Student: The target is Armadillo segment polarity protein from Strongyloidea, possibly just one domain: MFLCKTHKLLIFFISENNAIIRLINAYNRQDCSTIFVQEQIVTVLSRLAARRYEEALVSQGAVPMLLEMLTVTDTQHSDYCRRIRYKAAVCIGTLAATGVGLKALYVNQGNSGVYVTPKTIQSCCRRNL

The starting binder is a nanobody, numbered sequentially: QVQLQESGGGLVQPGGSLRLSCAASGSVSKIISMGWYRQAPGKQREQVATIYRRGSIFYADSVKGRFTISRDNAKNTVYLQMNSLKPEDTAVYYCNAMVEVGPFEDENSWGQGTQVTVSS

Modelled complex:
């Protein structure tokens, strides 16, 4: 899949009407879900959240993936993981400012083991930066 | 290729419960996600619940708190526990898997469907 190439991943997903679903599938593929690809995914998700796609992100199932990304670790790629956790936290914060996003975050908290509050988001970012 | 076999549908009264099962066979290591869609007569097929390879779960708003998806990785089987069933849950329920079929290609695999009817 285009998921192993940052350039192709960004161009492909920006140009597709179903980009959010394709990003979720890319995150979950066995063969290409590297830390580098995961950073590209969360970067695109953050841009979508900033561009009024909060409702689409929630309705298409991005919240559980973002909650998982809050806890990503890899000792060989600590800088990448730190950026992923930060971008996920920012994206979650953007979603939480909407009614639909906040509700989805509360519903999904048990699946990630992370309880989403402003304090929890700040703590997660501070610990990993 | 992935083959899916559903079971567990039926007729139940409002407020009742059913448990659906879906066993996957074939190229199961290529599965990205498994889950359930439903289609009522005259309506479009809608996503109900999905469990992804990494463990995250999606639920449609209409079933949250009432339905629970779970997975047994040893059996390559997913389950949908449906509680507090309502007449509007009446539909054919399809097991679905998203499967890696190439470097740039994913495909859906579908079961044959199982009827769930909620009626007094």
């Amino acid at each position: 899949m285009f998921l192993c190439k940052t350039h192709k991943l960004l161009i492909f997903f920006i140009s597709e009407n179903n980009a959010i679903i394709r990003l979720i599938n890319a995150y979950n593929r066995q063969d290409c879900s590297t830390i580098f690809v995961q950073e590209q995914i969360v970067t695109v998700l953050s841009r979508l959240a900033a561009r009024r796609y909060e409702e689409a992100l929630v309705s298409q199932g991005a919240v559980p993936m973002l909650l998982e990304m809050l806890t990503v670790t890899d000792t060989q790629h600590s800088d990448y993981c730190r950026r992923i956790r930060y971008k996920a936290a920012v994206c979650i914060g953007t979603l939480a400012a909407t009614g639909v996003g906040l509700k989805a975050l509360y519903v999904n908290q048990g699946n990630s083991g992370v309880y989403v509050t402003p304090k929890t988001i700040q703590s997660c970012c501070r610990r990993n930066l | 290729q992935v083959q899916l076999q559903e079971s567990g549908g039926g007729l139940v009264q409002p407020g009742g419960s059913l448990r659906l099962s879906c066993a996957a066979s074939g190229s199961v290591s290529k599965i990205i996600s498994m889950g359930w869609y439903r289609q009522a007569p005259g309506k479009q097929r809608e996503q109900v619940a999905t469990i992804y390879r990494r463990g995250s779960i999606f639920y449609a708003d209409s079933v949250k708190g009432r339905f629970t998806i779970s997975r047994d990785n040893a059996k390559n089987t997913v389950y949908l526990q449906m509680n507090s069933l309502k007449p509007e849950d009446t539909a054919v329920y399809y097991c679905n898997a998203m499967v890696e079929v190439g470097p740039f290609e994913d495909e859906n695999s579908w079961g044959q469907g199982t009827q769930v009817t909620v009626s007094s």

Tutor: All structures and binding outcomes here are computed predictions, not measurements.

Student: In the binder's CDR2, R53 hydrogen-bonds to the backbone of target N28 and R29 and rests against Q30. Does the R53E variant hold on more tightly?

Tutor: Seemingly not; its predicted grip loosens greatly, and no reliable pose emerges. Glutamate is shorter and cannot donate side-chain hydrogen bonds to backbone carbonyls, which may explain it. The starting design remains the reference.

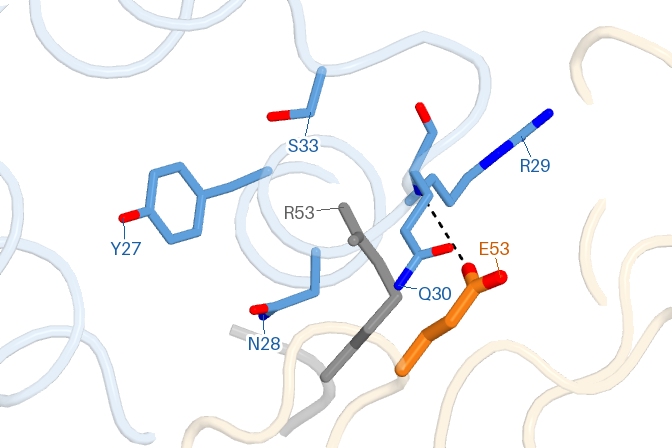
R53E beside target N28, R29 and Q30, with the old side chain gray, the new one orange and target residues blue. The close-ups each come from a single predicted structure, whose polar contacts are dashed; a bond that most other predictions lack is treated as absent in the text.

Student: CDR3's E100 forms a salt bridge with target R29 and bonds to Q30's backbone, but lies near the like-charged D31. Would you expect E100M to destabilise the complex?

Tutor: No, stability likely stays the same, so the reference stands. Methionine retains only packing against R29, and two CDR2 hydrogen bonds disappear. Relief from D31's repulsion may offset the losses.

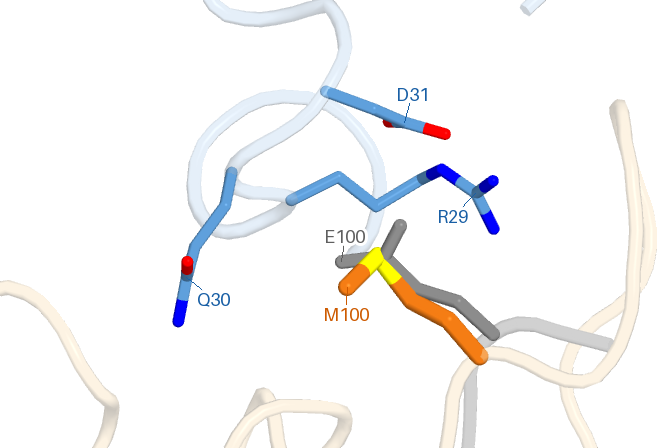
E100M with target R29, Q30 and D31.

Student: CDR2's S56 touches target P64 and bonds to E68 through its backbone, while CDR3's P103 grazes target F2 and R29. With S56Y+P103D, does the binder hold on any differently?

Tutor: Yes, it is predicted to hold on better, and this becomes the reference. Y56 spreads across target Y27, N28, P64, M65 and E68 and hydrogen-bonds to N28, while D103 sits near D31's like charge. The ring's broad contact is the plausible source, though this pair cannot separate the two changes.

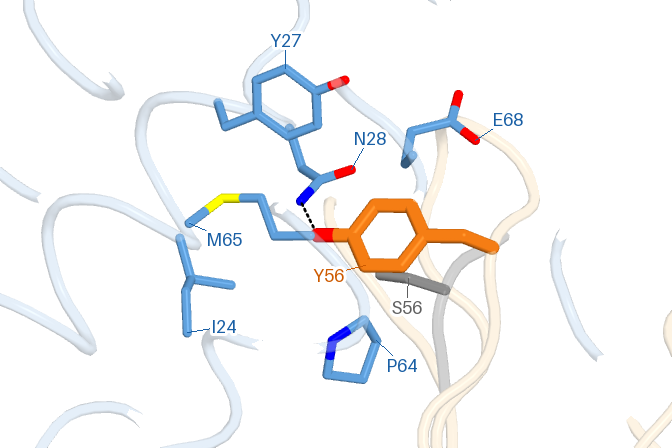
S56Y among target Y27, N28, P64, M65 and E68.

Student: CDR1's S29 only brushes target Q30. CDR2's R54 lies against target Y27 and N28 and hydrogen-bonds to both, and to S33. What is the expected outcome of S29G+R54N?

Tutor: Likely severely impaired relative to the reference, with no dependable pose. Asparagine probably cannot span arginine's network of bonds, although glycine could also loosen CDR1.

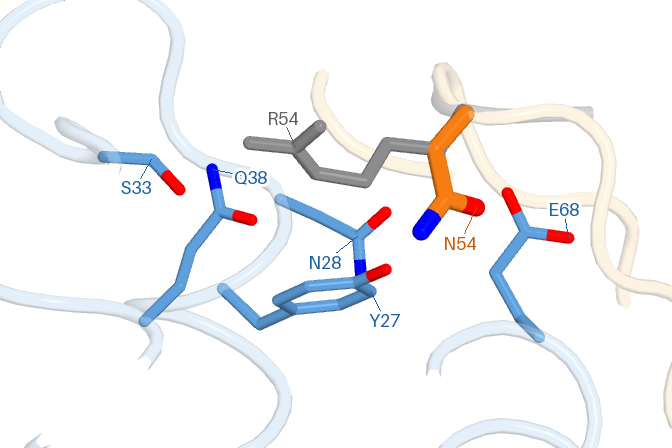
R54N, laid onto the earlier design's pose, with target Y27, N28 and S33.

Student: CDR3's E105 bonds to target R29 through its backbone. Does binding get worse or better with E105Y?

Tutor: Most likely neither, and the change is not kept. Tyrosine hardly meets R29, and framework K64 loses hydrogen bonds to target V107 and N111. Neither side chain appears to contribute much.

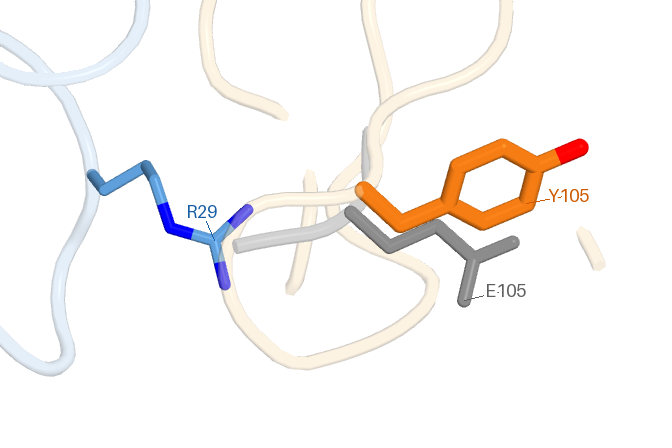
E105Y near target R29.

Student: Binder Y56 covers the target patch from Y27 to E68, and CDR3's M98 touches target N25. Does Y56I+M98N hold on more tightly?

Tutor: Seemingly not; the modelled grip loosens. Isoleucine keeps most of the packing but loses N28, hydrogen bond included. N98 bonds to N25, and binder R54 gains a salt bridge with target E68, apparently without compensating. I suspect the missing tyrosine, but either change could contribute.

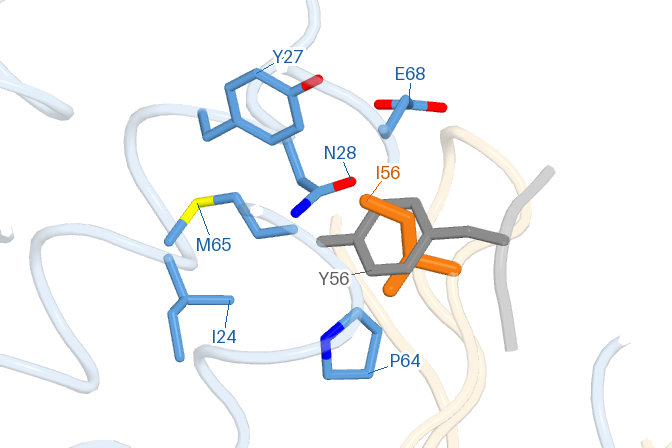
Y56I with target Y27, N28, P64, M65 and E68.

Student: CDR2's I57 makes just a backbone hydrogen bond to target N111. Would you expect I57W to destabilise the complex?

Tutor: No, the complex is likely stabilised, and W57 joins the reference. The bond survives, and tryptophan adds packing against target N108, G110 and N111. Its broad face probably covers this polar surface well enough to outweigh contacts lost by binder Y59 and K64.

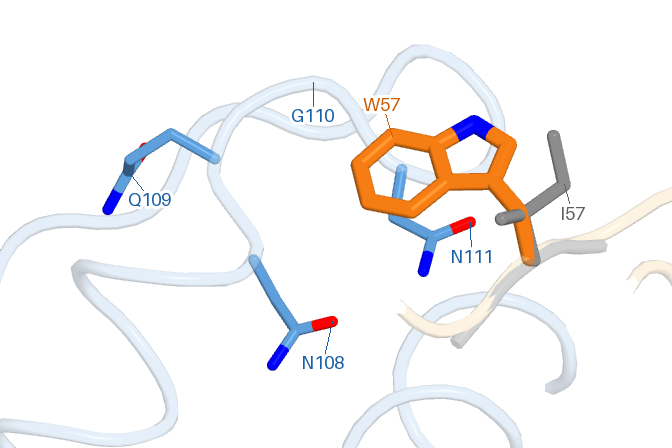
I57W alongside target N108, G110 and N111.

Student: In CDR3, D103 is near target D31, and F104 now leans on target K5 and L9. Does D103E+F104Y change the hold?

Tutor: Not really; it is predicted to be the same, so the reference stays. E103 gains a salt bridge with K5 and a backbone bond to target R29, while Y104 keeps K5 but loses L9. These may cancel, or the loop tip may matter little.

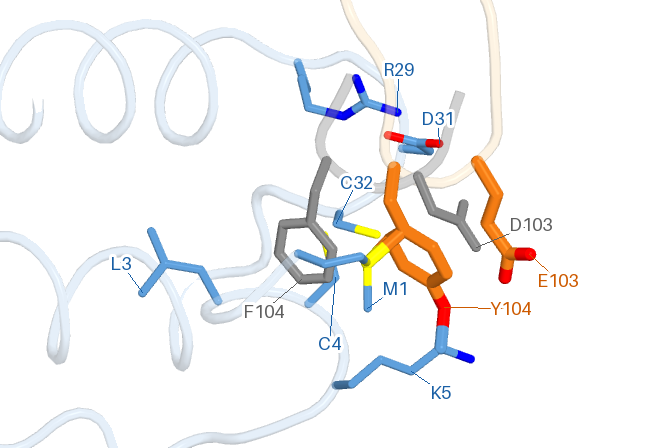
D103E+F104Y near target K5, R29 and D31.

Student: CDR1's I32 nestles against target N25, N28 and R29, and binder Y56 still bonds to N28 and covers P64 and M65. What is expected of I32L+Y56K?

Tutor: Likely heavily impaired relative to the reference; no credible pose is found. Lysine replaces a flat ring with a flexible, charged chain beside a partly nonpolar surface. Leucine's different branching may also fit poorly, so the blame cannot be assigned.

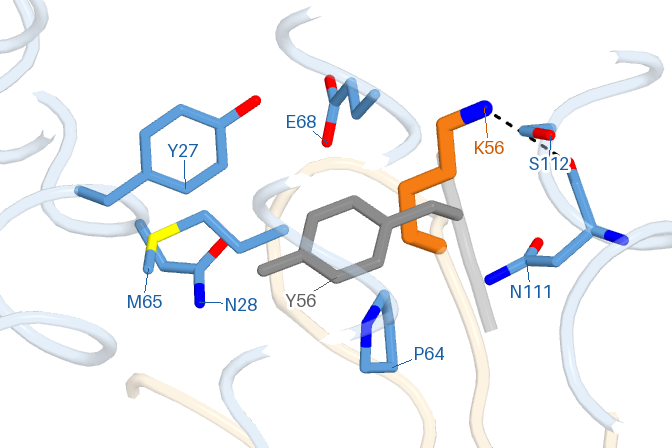
Y56K with target Y27, N28, P64, M65 and E68.

Student: CDR2's Y52 sits against target I24 and N28. Is binding worse or better with Y52R?

Tutor: Much worse, most likely, and the model settles on no convincing pose. A ring probably suits the nonpolar I24 and the flat amide of N28 better than a mobile, charged side chain does.

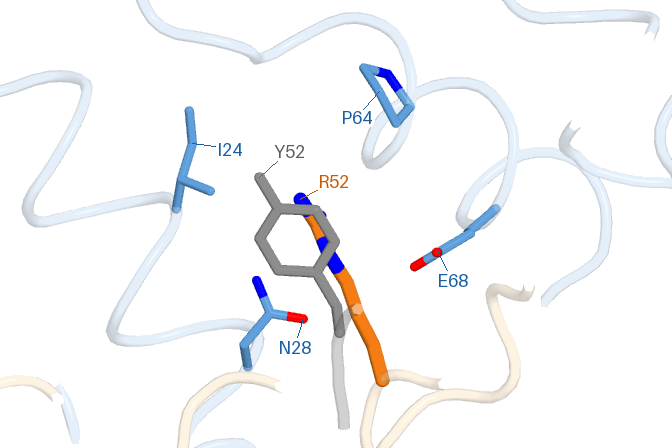
Y52R beside target I24 and N28.

Student: In the current reference, binder R53 bonds to target N28's backbone and touches Q30. Does R53E hold on more tightly in this setting?

Tutor: Seemingly not; the predicted grip loosens, though less than before. E53 scarcely reaches N28, and binder R54 loses its backbone bond to that residue. A pose persists this time, perhaps supported by Y56 and W57, but glutamate again seems unable to replace arginine's contacts.

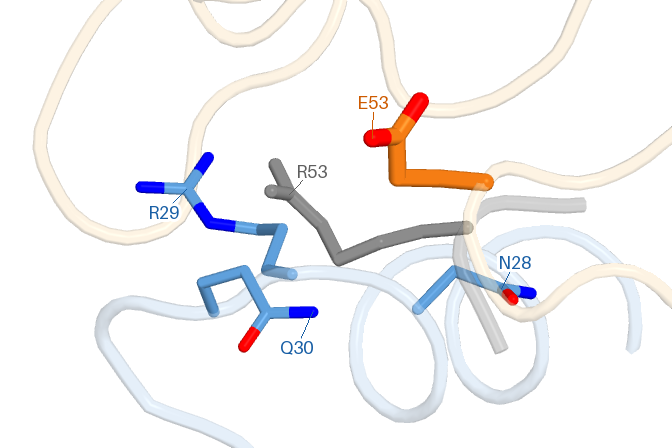
R53E in the updated reference, with target N28, R29 and Q30.

Student: CDR2's F58 rests on target P64. Would you expect F58N to destabilise the complex?

Tutor: No, it is likely stabilised, and N58 is carried forward. Asparagine still touches P64, and binder M98 loses contact with target N25. The contacts don't explain the gain, though evidently no ring is needed here.

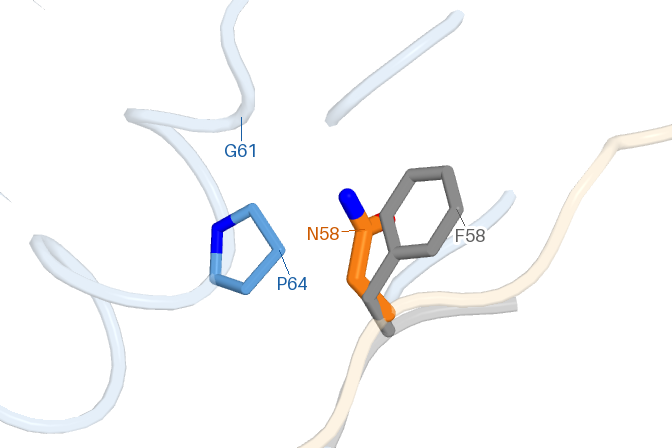
F58N near target G61 and P64.

Student: Binder R54 hydrogen-bonds to target Y27, N28 and S33, and now lies against E68 too. Does R54E alter the hold?

Tutor: Yes, it is predicted to lose hold. The binder adopts a different pose, with E54 against target Y86 and V90 and bonded to Y86. Removing arginine's hydrogen-bond donors and bringing a negative charge near E68 probably disfavours the original placement.

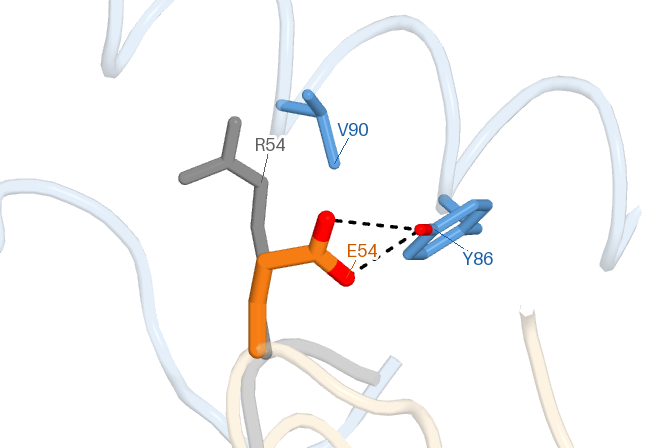
R54E with target Y86 and V90, the old binder laid onto the new pose.

Student: Binder Y56 lies across target Y27, N28, P64, M65 and E68. What is the expected outcome of Y56T alone?

Tutor: Likely greatly impaired relative to the reference. Threonine reaches only P64. Binder R54 also loses target S33 and E68, and W57 loses its bond to N111, suggesting that the tyrosine helps seat its neighbours.

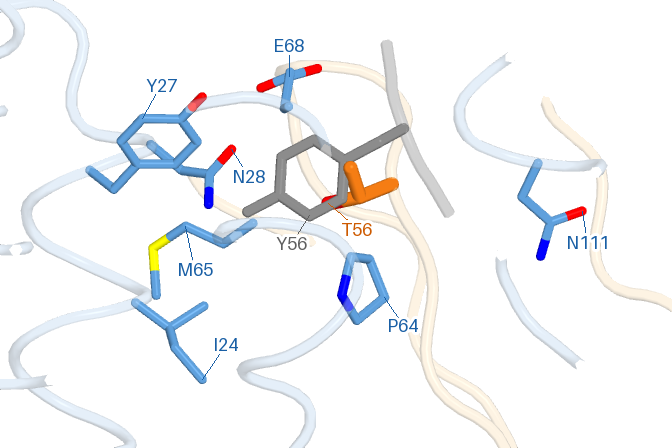
Y56T with target Y27, N28, P64, M65, E68 and N111.

Student: Binder W57 currently lies against target N111 and bonds to it through the backbone. Is binding worse or better with W57A?

Tutor: Worse, most likely. Alanine only skims target P64, and both N111 contacts go. Since isoleucine and tryptophan can each support that backbone bond, side-chain bulk may help position the main chain.

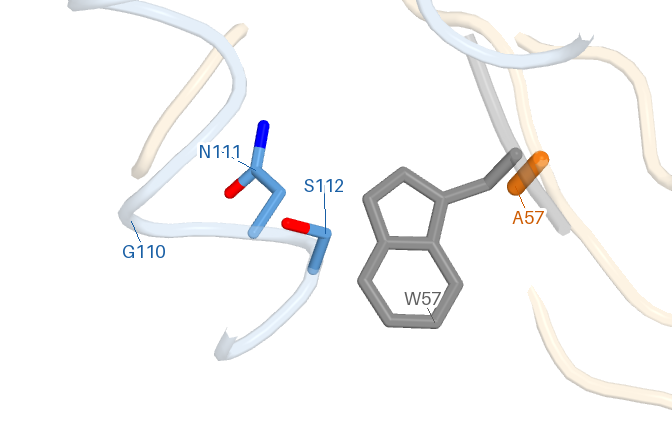
W57A near target G110, N111 and S112.

Student: Binder Y52 still contacts target I24 and N28. Does Y52V hold on more tightly?

Tutor: Seemingly not; the predicted grip weakens drastically, leaving no trustworthy pose. Valine is nonpolar but short. Taken with arginine's result, this suggests the position needs tyrosine's size and shape, and that hydrophobicity alone is insufficient.

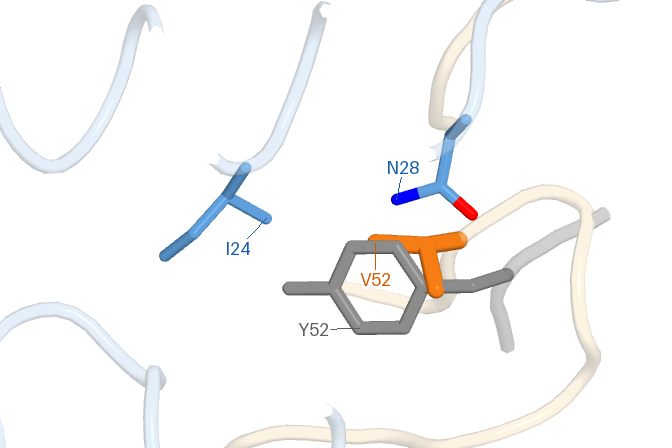
Y52V beside target I24 and N28.

Student: Y56S restores the binder's original serine in place of the ring that spans target Y27, N28, P64, M65 and E68. Would you expect it to destabilise the complex?

Tutor: Yes, it is likely strongly destabilised. Serine touches only P64, and binder W57 and K64 lose their bonds to target N111 and V107. Like threonine, it offers a hydroxyl without the reach. Because D103 remains, this supports tyrosine as the main source of the earlier paired gain.

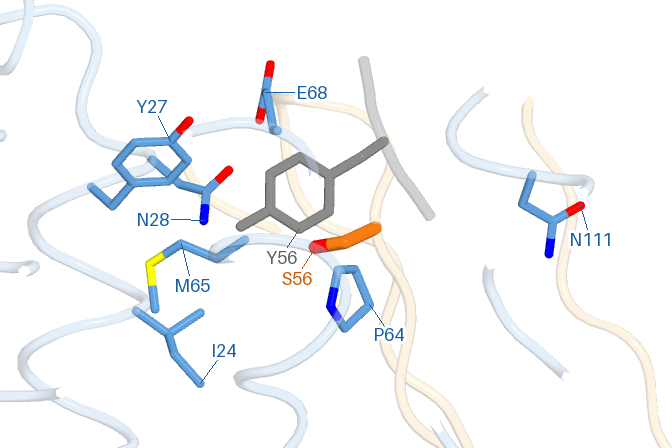
Y56S with target Y27, N28, P64, M65, E68 and N111.

Student: Binder R53 contacts target N28 and Q30, and CDR3's D106 forms a salt bridge with target R29. Does R53F+D106Y change the hold?

Tutor: Yes, it is predicted to lose much of its hold. F53 still touches N28 and Q30 and bonds to N28 through its own backbone, while Y106 meets target N25. The salt bridge disappears, as do hydrogen bonds from binder E100 to Q30 and G102 to R29. CDR3's weakened attachment may be responsible, but neither change is isolated.

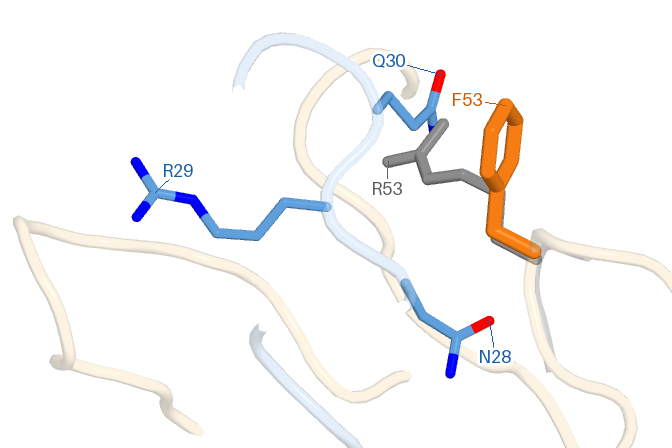
R53F with target N28, R29 and Q30.

Student: Which design comes out best overall?

Tutor: The one carrying S56Y+I57W+F58N+P103D, predicted to bind far better than the start, with a confidently modelled interface: QVQLQESGGGLVQPGGSLRLSCAASGSVSKIISMGWYRQAPGKQREQVATIYRRGYWNYADSVKGRFTISRDNAKNTVYLQMNSLKPEDTAVYYCNAMVEVGDFEDENSWGQGTQVTVSS

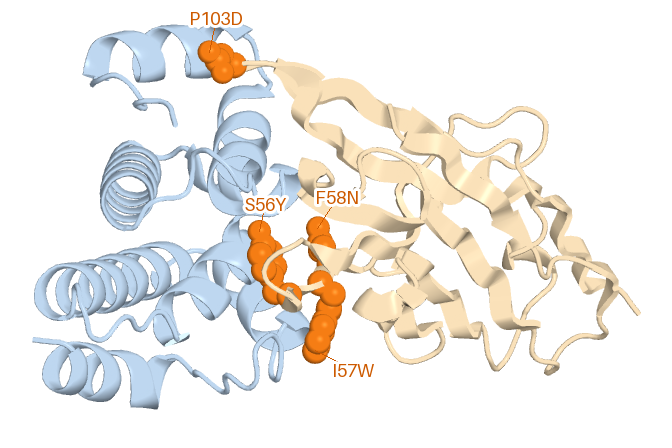
The whole final complex, target pale blue and binder pale orange, with side chains that differ from the start as orange spheres.

Student: So what does this target want from a binder?

Tutor: The predictions favour an interface led by CDR2 and centred on target Y27 to Q30. They prefer tyrosine at binder position 52, against I24 and N28, and at 56, where a ring can cover P64 and M65 while bonding to N28. They favour arginines at 53 and 54 for long-reaching hydrogen bonds, bulky tryptophan at 57 beside target N111, and asparagine over phenylalanine at 58.

Binder I32 and the D106 salt bridge to target R29 seem prudent to keep, although each is changed only within a pair. CDR3 positions 100 and 103 to 105 look more tolerant, with no clear benefit shown for D103 itself. The predictions argue against acidic residues at 53 or 54, small side chains at 52, 56 or 57, and trading either tyrosine for a flexible positive charge.